Researcher: This site on a bacterial protein-N(pi)-phosphohistidine--D-fructose phosphotransferase mixes charged side chains, small nonpolar patches and exposed backbone. How can an antibody cover the greasy parts while satisfying the polar groups it takes out of water?

The target sequence is: MKIIAITACPTGIAHTYMAAECLERAGAQLGHQVKVETQGAMGVENRLTEDDIAGADALILAADIPVTGRERFDGVPRILEVPVQQAIRNPAEIFGRLP

The starting antibody Fv, numbered sequentially along each chain, is: VH: QVQLVQSGAEVKKPGASVKVSCKAFGYTFTDYPIHWVRQAPGQGLEWVGWIGMKVGIIKYAQKFQGRVTMTRDTSISTAYMELSRLRSDDTAVYYCARQFRKGDRAYFDVWGQGTMVTVSS VL: DIQMTQSPSSVSASVGDRVTIACRASQDINIYLNWYQQRPGKAPQLLIYAASNLQSGVPSRFSGSGSGTDFTLTINSLQPEDFATYYCQQAVSRTVTFGGGTKLEIK

A model of the two together, with the target as the first chain:
Amino acid sequence: MKIIAITACPTGIAHTYMAAECLERAGAQLGHQVKVETQGAMGVENRLTEDDIAGADALILAADIPVTGRERFDGVPRILEVPVQQAIRNPAEIFGRLP
Amino acid sequence: QVQLVQSGAEVKKPGASVKVSCKAFGYTFTDYPIHWVRQAPGQGLEWVGWIGMKVGIIKYAQKFQGRVTMTRDTSISTAYMELSRLRSDDTAVYYCARQFRKGDRAYFDVWGQGTMVTVSS
Amino acid sequence: DIQMTQSPSSVSASVGDRVTIACRASQDINIYLNWYQQRPGKAPQLLIYAASNLQSGVPSRFSGSGSGTDFTLTINSLQPEDFATYYCQQAVSRTVTFGGGTKLEIK
């Protein structure tokens, strides 16, 4: 599947970037194409393009705070909202909710 | 009352373009994407694409890529679908539909009444 | 794209009958299947979302079941207003696809 994600945590530091790495690694191991935008202390990194969003089967919102530009995703078929810690500790379970 | 109201029937010649409108009532237009779905006479439903209302992100079905343009005017709560280089097999009823979401589940909960587009020489 | 195959393509039944309509996906779609009713000359209307959830205002004689690739719409105690065509629709992938439809004719 083609999967997009956002990670964001209140401090915008370690957990944001750690969650992104965990989602990318676990998704790749499960045969998914994964792109993760981080909204951290350094601002938005690896920004999801309009083509990324239009081509996505699912979005994983691994965010403990409101994300910037959430309205971009209104048309994405599947949206899974999860705690940042779940994306770090058990990313495979998140991907298991997808068909 | 949540409602989608479409523009009236159109008769076109091959090679022309048609632009169908879909006006929303009774809800916050910018909160929900609009999909376009068509139905040729006696046939099933065929998805044309969707447009998001706030940012305007668009996905077209591959079959229509290059001939369809979807736009919206949020100031009048109206979505548009334009189909160019019309052929006789574009004769169909064109529907707009609102995508609603409950949790991770999306579906078309409100449909417009349909716009008949007839392409004949 | 995910192909949706409906069967039968048409069915004749009497008022009061129990009717079942099948929908098969070309790949696993979990529970993410929607059912629509289209009465002659009218727009489609949502009946069931996510395989088994009735939309508000839909009579309880309608029910849906299934997961994975095989799904069923059931109408218990068929009524005259149920004369319509029924479509399944997968709600999983970035491209939307519908089944070919099942036309229900009331004897």
């Amino acid at each position: 599947m083609k999967i997009i994600a956002i990670t964001a945590c209140p401090t915008g530091i370690a957990h944001t970037y750690m969650a992104a790495e965990c989602l990318e690694r676990a998704g790749a191991q499960l045969g998914h194409q994964v792109k993760v935008e981080t909204q951290g202390a350094m601002g938005v990194e690896n920004r999801l393009t309009e083509d990324d969003i239009a081509g996505a089967d699912a979005l994983i919102l691994a965010a403990d705070i409101p994300v910037t530009g959430r309205e971009r995703f209104d048309g994405v078929p599947r949206i899974l909202e999860v705690p940042v810690q779940q994306a770090i500790r058990n990313p495979a379970e998140i991907f298991g909710r997808l068909p | 009352q949540v409602q989608l109201v479409q523009s009236g029937a159109e008769v076109k010649k091959p090679g022309a373009s048609v632009k169908v409108s879909c006006k929303a009532f009774g809800y916050t237009f910018t909160d929900y994407p609009i999909h376009w779905v068509r139905q040729a006479p006696g046939q099933g439903l065929e998805w044309v694409g969707w447009i998001g209302m706030k940012v305007g992100i668009i996905k077209y079905a591959q079959k229509f890529q290059g001939r369809v343009t979807m736009t919206r005017d949020t100031s009048i709560s109206t979505a548009y679908m334009e189909l160019s280089r019309l052929r006789s097999d574009d004769t169909a009823v064109y529907y707009c539909a609102r995508q609603f979401r409950k949790g991770d589940r999306a579906y078309f909960d409100v449909w417009g009444q349909g716009t008949m587009v007839t392409v004949s020489s | 794209d995910i192909q949706m195959t409906q069967s039968p393509s048409s069915v004749s039944a009497s008022v009061g009958d129990r009717v079942t309509i099948a929908c098969r996906a070309s790949q696993d779609i979990n529970i993410y299947l929607n059912w629509y009713q289209q009465r002659p000359g009218k727009a489609p209307q949502l009946l069931i979302y996510a395989a088994s959830n009735l939309q508000s205002g839909v009579p309880s004689r309608f029910s849906g079941s299934g997961s994975g690739t095989d799904f069923t719409l059931t109408i218990n105690s068929l009524q005259p207003e149920d004369f319509a065509t029924y479509y399944c629709q997968q709600a999983v992938s970035r491209t939307v696809t519908f089944g070919g439809g099942t036309k229900l004719e009331i004897k």

Modeller: Every structure and effect here is computed rather than measured, with outcomes drawn from comparing predicted interfaces. Each candidate is built on the baseline, the best design so far, and judged against it.

Researcher: What does heavy Lys59Ile, in CDR-H2, do?

Modeller: The predicted effect is negative, so lysine stays. It rests against target Ala54, whereas the isoleucine candidate has no reliable placement, leaving the cause unclear.

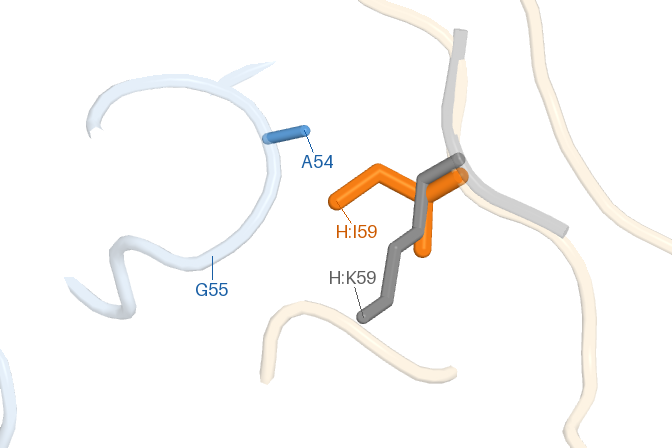
Heavy Lys59Ile is overlaid on the baseline pose, with the old side chain gray, the new one orange, and target Ala54 and Gly55 blue. Dashes in these pictures mark polar contacts in a single prediction; the description keeps to bonds found in a majority of the models.

Researcher: What about heavy Asp31Ile, heavy Arg101Glu and light Tyr32Phe together?

Modeller: That is a predicted loss, and none is kept. Heavy Arg101 in CDR-H3 hydrogen-bonds to the backbone of target Asp74, Val76 and Pro77. Light Tyr32 hydrogen-bonds to target Arg78, while heavy Asp31 only grazes target Asp74. Removing the arginine's donors and the tyrosine's hydroxyl could both hurt, but the new pose is uncertain and the swaps cannot be separated.

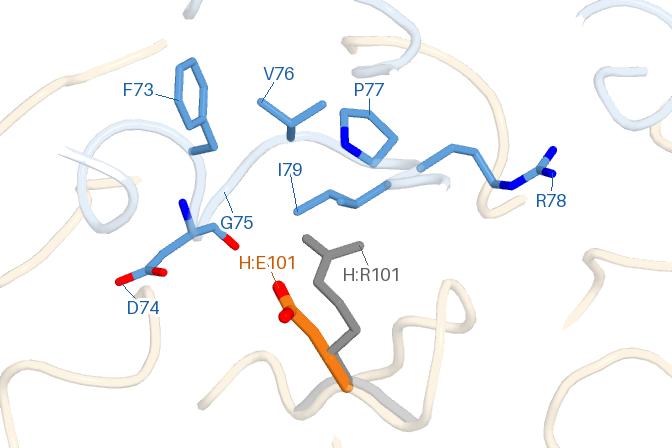
Heavy Arg101Glu is overlaid on the baseline pose beside target Phe73 through Ile79.

Researcher: And light Val92Tyr, in CDR-L3?

Modeller: It is predicted to strengthen binding and becomes the baseline. Valine touches only target Pro99. Tyrosine also reaches target Met1 and Arg78, hydrogen-bonds to the Pro99 backbone, and bonds to Arg78 through its own backbone. That reach apparently outweighs the loss of Arg78's polar links to heavy Asp104 and light Tyr32.

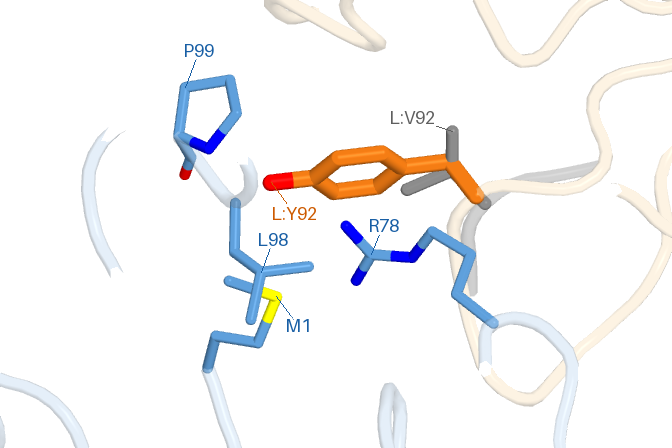
Light Val92Tyr is shown with target Met1, Arg78, Leu98 and Pro99.

Researcher: How does light Arg94Ala fare in the same loop?

Modeller: It gives a predicted gain and is carried forward. The salt bridge to target Asp57 and the hydrogen bond to the target Gly55 backbone disappear, but alanine still touches Gly55 and keeps its backbone bond to Asp57. Perhaps the arginine's bonds do not repay the cost of ordering and desolvating it.

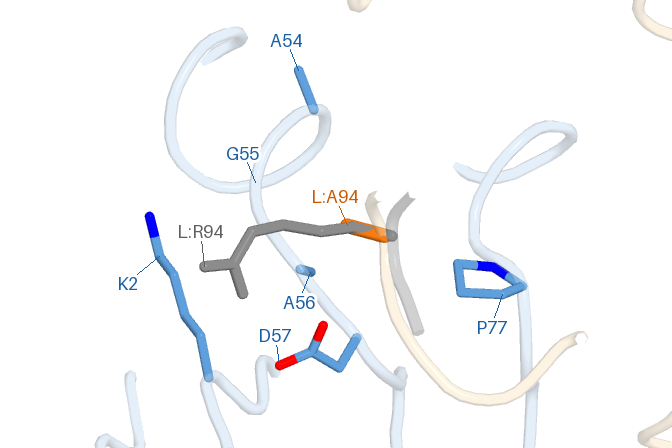
Light Arg94Ala is shown with target Ala54 through Asp57.

Researcher: What happens with heavy Ile58Pro?

Modeller: The predicted effect is strongly negative, and the baseline stands. This CDR-H2 isoleucine only brushes target Ala54, and the proline candidate cannot be placed with confidence. Proline restricts the backbone and removes its amide hydrogen, so it may distort the loop.

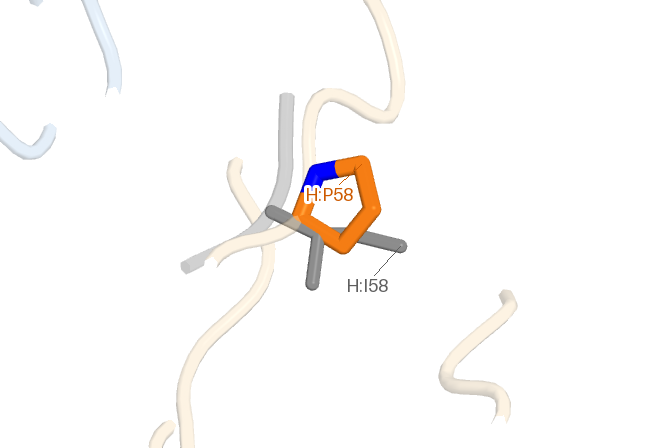
Heavy Ile58Pro is shown with no target residue close enough to draw.

Researcher: And heavy Lys59Val next door?

Modeller: It is far inferior by the score and is dropped. Lysine's contact with target Ala54 gives way to an uncertain pose, which offers no explanation.

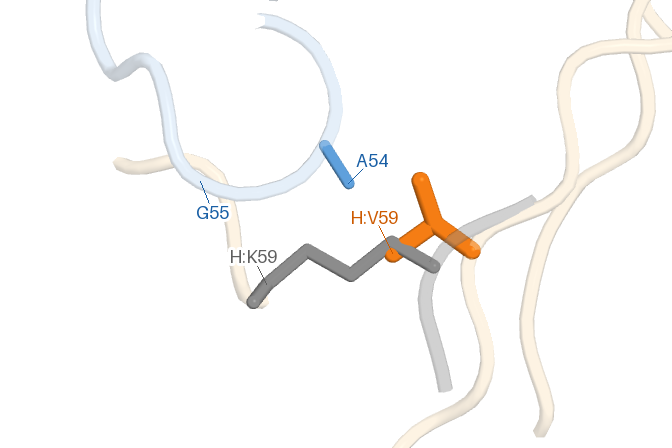
Heavy Lys59Val is shown with target Ala54 and Gly55.

Researcher: Suppose heavy Asp31Gln, heavy Pro33Asn and light Asn30Asp come together?

Modeller: They bring a large predicted loss and are discarded. In CDR-H1, Pro33 lies against target Asp74 and Gly75, while Asp31 hardly engages. Light Asn30 meets target Pro99. No dependable pose emerges; losing the rigid proline ring is one plausible cause, but no swap is isolated.

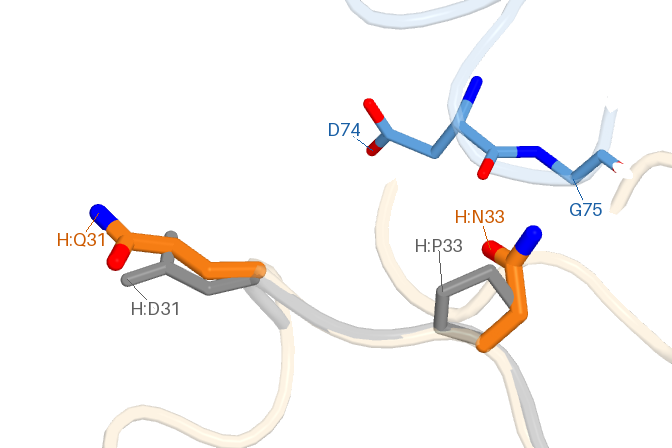
Heavy Pro33Asn and Asp31Gln are overlaid on the baseline pose near target Asp74 and Gly75.

Researcher: What does heavy Arg101Glu do alone?

Modeller: It is predicted to diminish binding sharply, so arginine remains. Besides bonding to the target backbone, arginine leans on target Ile79. The glutamate candidate has no trustworthy pose, probably because a carboxylate cannot donate hydrogen bonds to backbone carbonyls and may repel target Asp74.

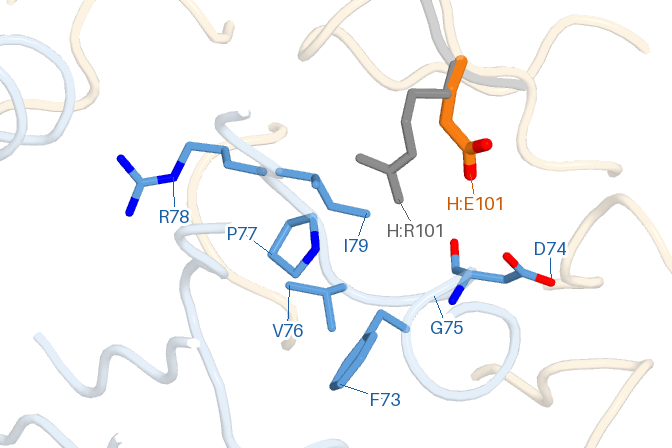
Heavy Arg101Glu is laid onto the baseline pose alongside target Asp74, Val76, Pro77 and Ile79.

Researcher: How about heavy Lys59Leu?

Modeller: The predicted loss is large, and lysine keeps its place against target Ala54. Leucine removes the charge and adds a branch, but without a credible pose neither change can be blamed.

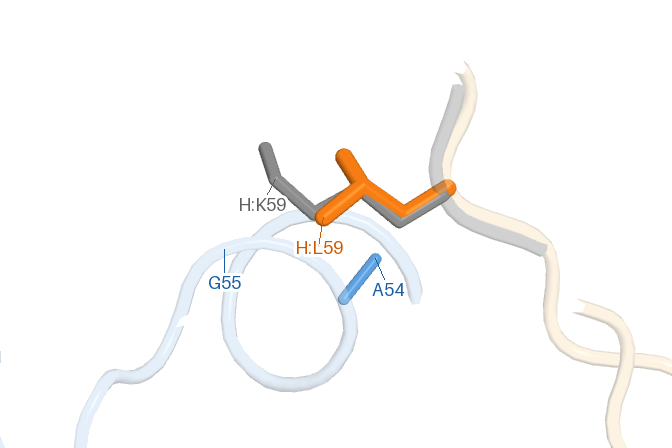
Heavy Lys59Leu is shown with target Ala54 and Gly55.

Researcher: What comes of combining heavy Val55Ser, light Tyr92Val and light Val96Trp?

Modeller: The combination is predicted to boost binding, and all three enter the baseline. Light Trp96 in CDR-L3 reaches target Pro77, where valine has no steady contact. Heavy Ser55 in CDR-H2 keeps target Glu71 but releases Arg72. Back as valine, light 92 touches only target Pro99, while target Arg78 regains its bonds to heavy Asp104 and light Tyr32. An aromatic ring against proline is often favorable, though the credit belongs to the set.

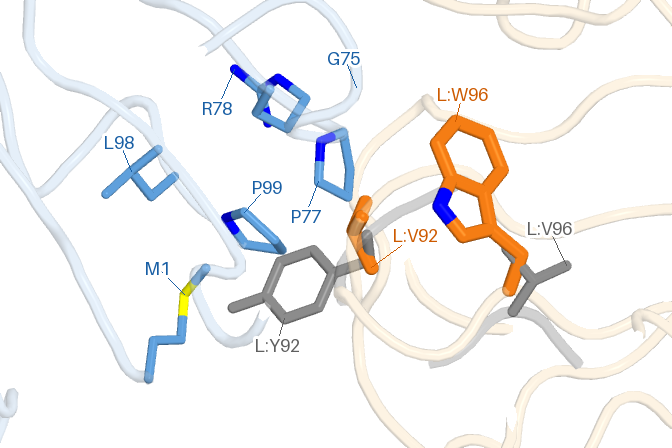
Light Tyr92Val and Val96Trp are shown with target Met1, Pro77, Arg78 and Pro99.

Researcher: And heavy Lys54Leu, in CDR-H2?

Modeller: It is inferior by the score and is set aside. Both side chains touch target Glu71, and light Asp28 gains contact with target Pro99. Lysine's positive charge probably suits the glutamate better than a hydrocarbon does.

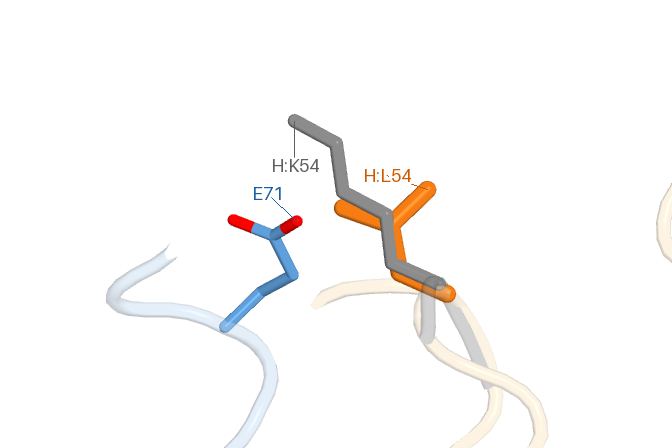
Heavy Lys54Leu is shown with target Glu71.

Researcher: What if heavy Lys54Leu comes with heavy Ile57Thr and Ile58Thr?

Modeller: That is predicted to weaken binding greatly, so the baseline holds. Heavy Ile57 normally lies against target Glu50 and Arg72, while heavy Ile58 skims target Ala54. The new arrangement is unresolved. Since the leucine alone costs less, the smaller, more polar threonines likely add to the damage.

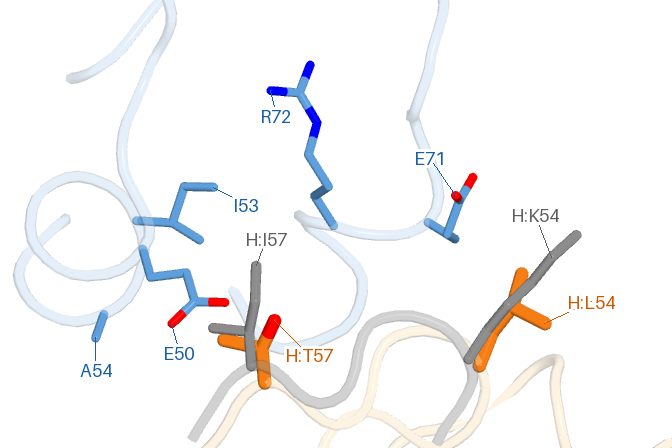
Heavy Ile57Thr and Lys54Leu are shown with target Glu50, Ile53, Ala54, Glu71 and Arg72.

Researcher: What does light Ser93Val do in CDR-L3?

Modeller: Its predicted effect is strongly negative, and serine stays. Serine scarcely touches target Asp57 and Pro77. Valine presses on Asp57, while heavy Pro33 loses target Gly75 and light Ala94 loses target Gly55. A branched, nonpolar group beside that carboxylate may nudge the interface out of alignment.

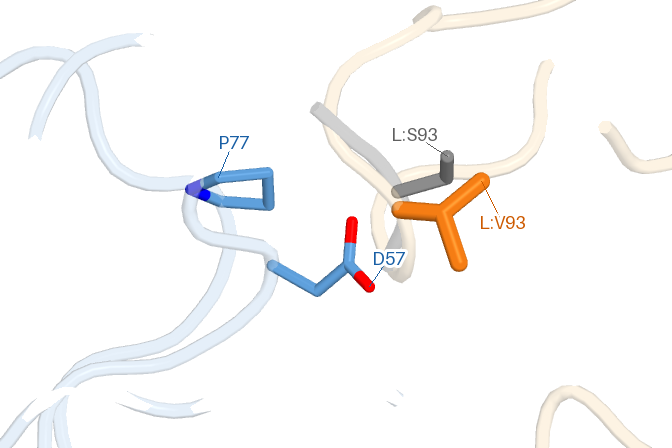
Light Ser93Val is shown with target Asp57 and Pro77.

Researcher: And light Ala91Gly nearby?

Modeller: The predicted effect is about neutral, and alanine is retained. Either residue makes only glancing contact with target Pro77 and Arg78, so the methyl group seems to matter little.

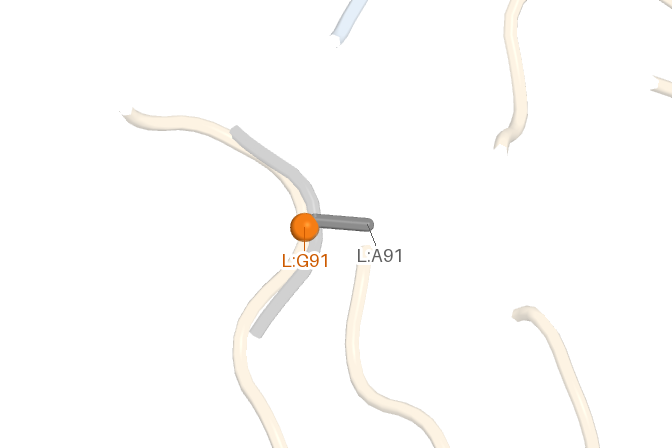
Light Ala91Gly is shown with no target residue close enough to draw.

Researcher: How does heavy Lys59Ile fare on the present baseline?

Modeller: Here it is superior by the score and is adopted. Lysine touches only target Ala54, whereas isoleucine also covers helical Glu50 and Ile53. Heavy Trp50 gains contact with target Ile53 and a bond to the Gly75 backbone, and heavy Gln99 also meets Gly75. In exchange, heavy Ile57 leaves Ile53, heavy Arg101 loses its bond to target Asp74, and heavy Asp104 its backbone bond to target Arg78.

This same swap is a predicted loss in the starting design. Some combination of heavy Ser55, light Ala94 and light Trp96 presumably lets isoleucine settle onto this patch.

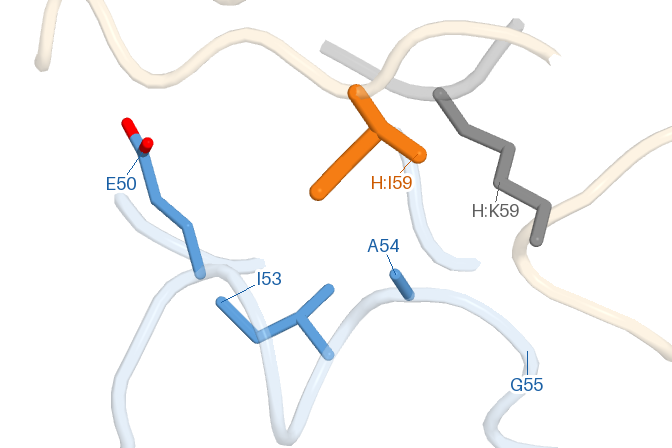
Heavy Lys59Ile is shown with target Glu50, Ile53, Ala54 and Gly55.

Researcher: What about light Tyr32Leu, in CDR-L1?

Modeller: It is a large predicted loss and is not kept. Leucine still touches target Arg78 and Pro99, and light Thr95 picks up target Ala54. However, light Asn30 loses its bond to the Pro99 backbone, and light Ala94 loses target Val76. The flat tyrosine ring may support this region better than leucine can.

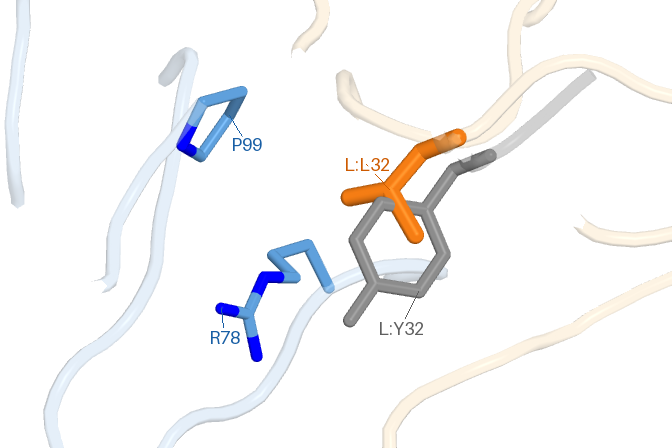
Light Tyr32Leu is shown with target Arg78 and Pro99.

Researcher: Which design is best overall?

Modeller: The one carrying heavy Val55Ser and Lys59Ile with light Arg94Ala and Val96Trp. It is far superior to the start by the score, and its interface is predicted with confidence.

Its sequence is: VH: QVQLVQSGAEVKKPGASVKVSCKAFGYTFTDYPIHWVRQAPGQGLEWVGWIGMKSGIIIYAQKFQGRVTMTRDTSISTAYMELSRLRSDDTAVYYCARQFRKGDRAYFDVWGQGTMVTVSS VL: DIQMTQSPSSVSASVGDRVTIACRASQDINIYLNWYQQRPGKAPQLLIYAASNLQSGVPSRFSGSGSGTDFTLTINSLQPEDFATYYCQQAVSATWTFGGGTKLEIK

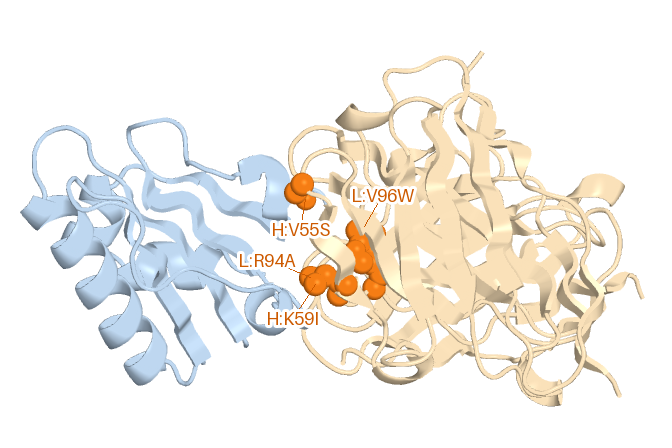
The whole final complex is shown with the target pale blue, the binder pale orange, and side chains that differ from the start as orange spheres.

Researcher: So what does this target want from a binder?

Modeller: The predictions favor hydrogen-bond donors for the exposed backbone from target Asp74 to Pro77, supplied by heavy Arg101, Gln99 and Trp50 and light Trp96, with heavy Pro33 fitted alongside. They favor isoleucines at heavy 57 and 59 against the target's helices, although the benefit at 59 depends on the surrounding residues. They also prefer positively charged heavy Lys54 beside target Glu71, aromatic light Tyr32 against target Arg78 and Pro99, and small residues at light 93 and 94.

They disfavor an acid at heavy 101, proline at heavy 58, valine at light 93, and leucine at heavy 54 or light 32. A new contact is favored only when the rest of the interface can accommodate it.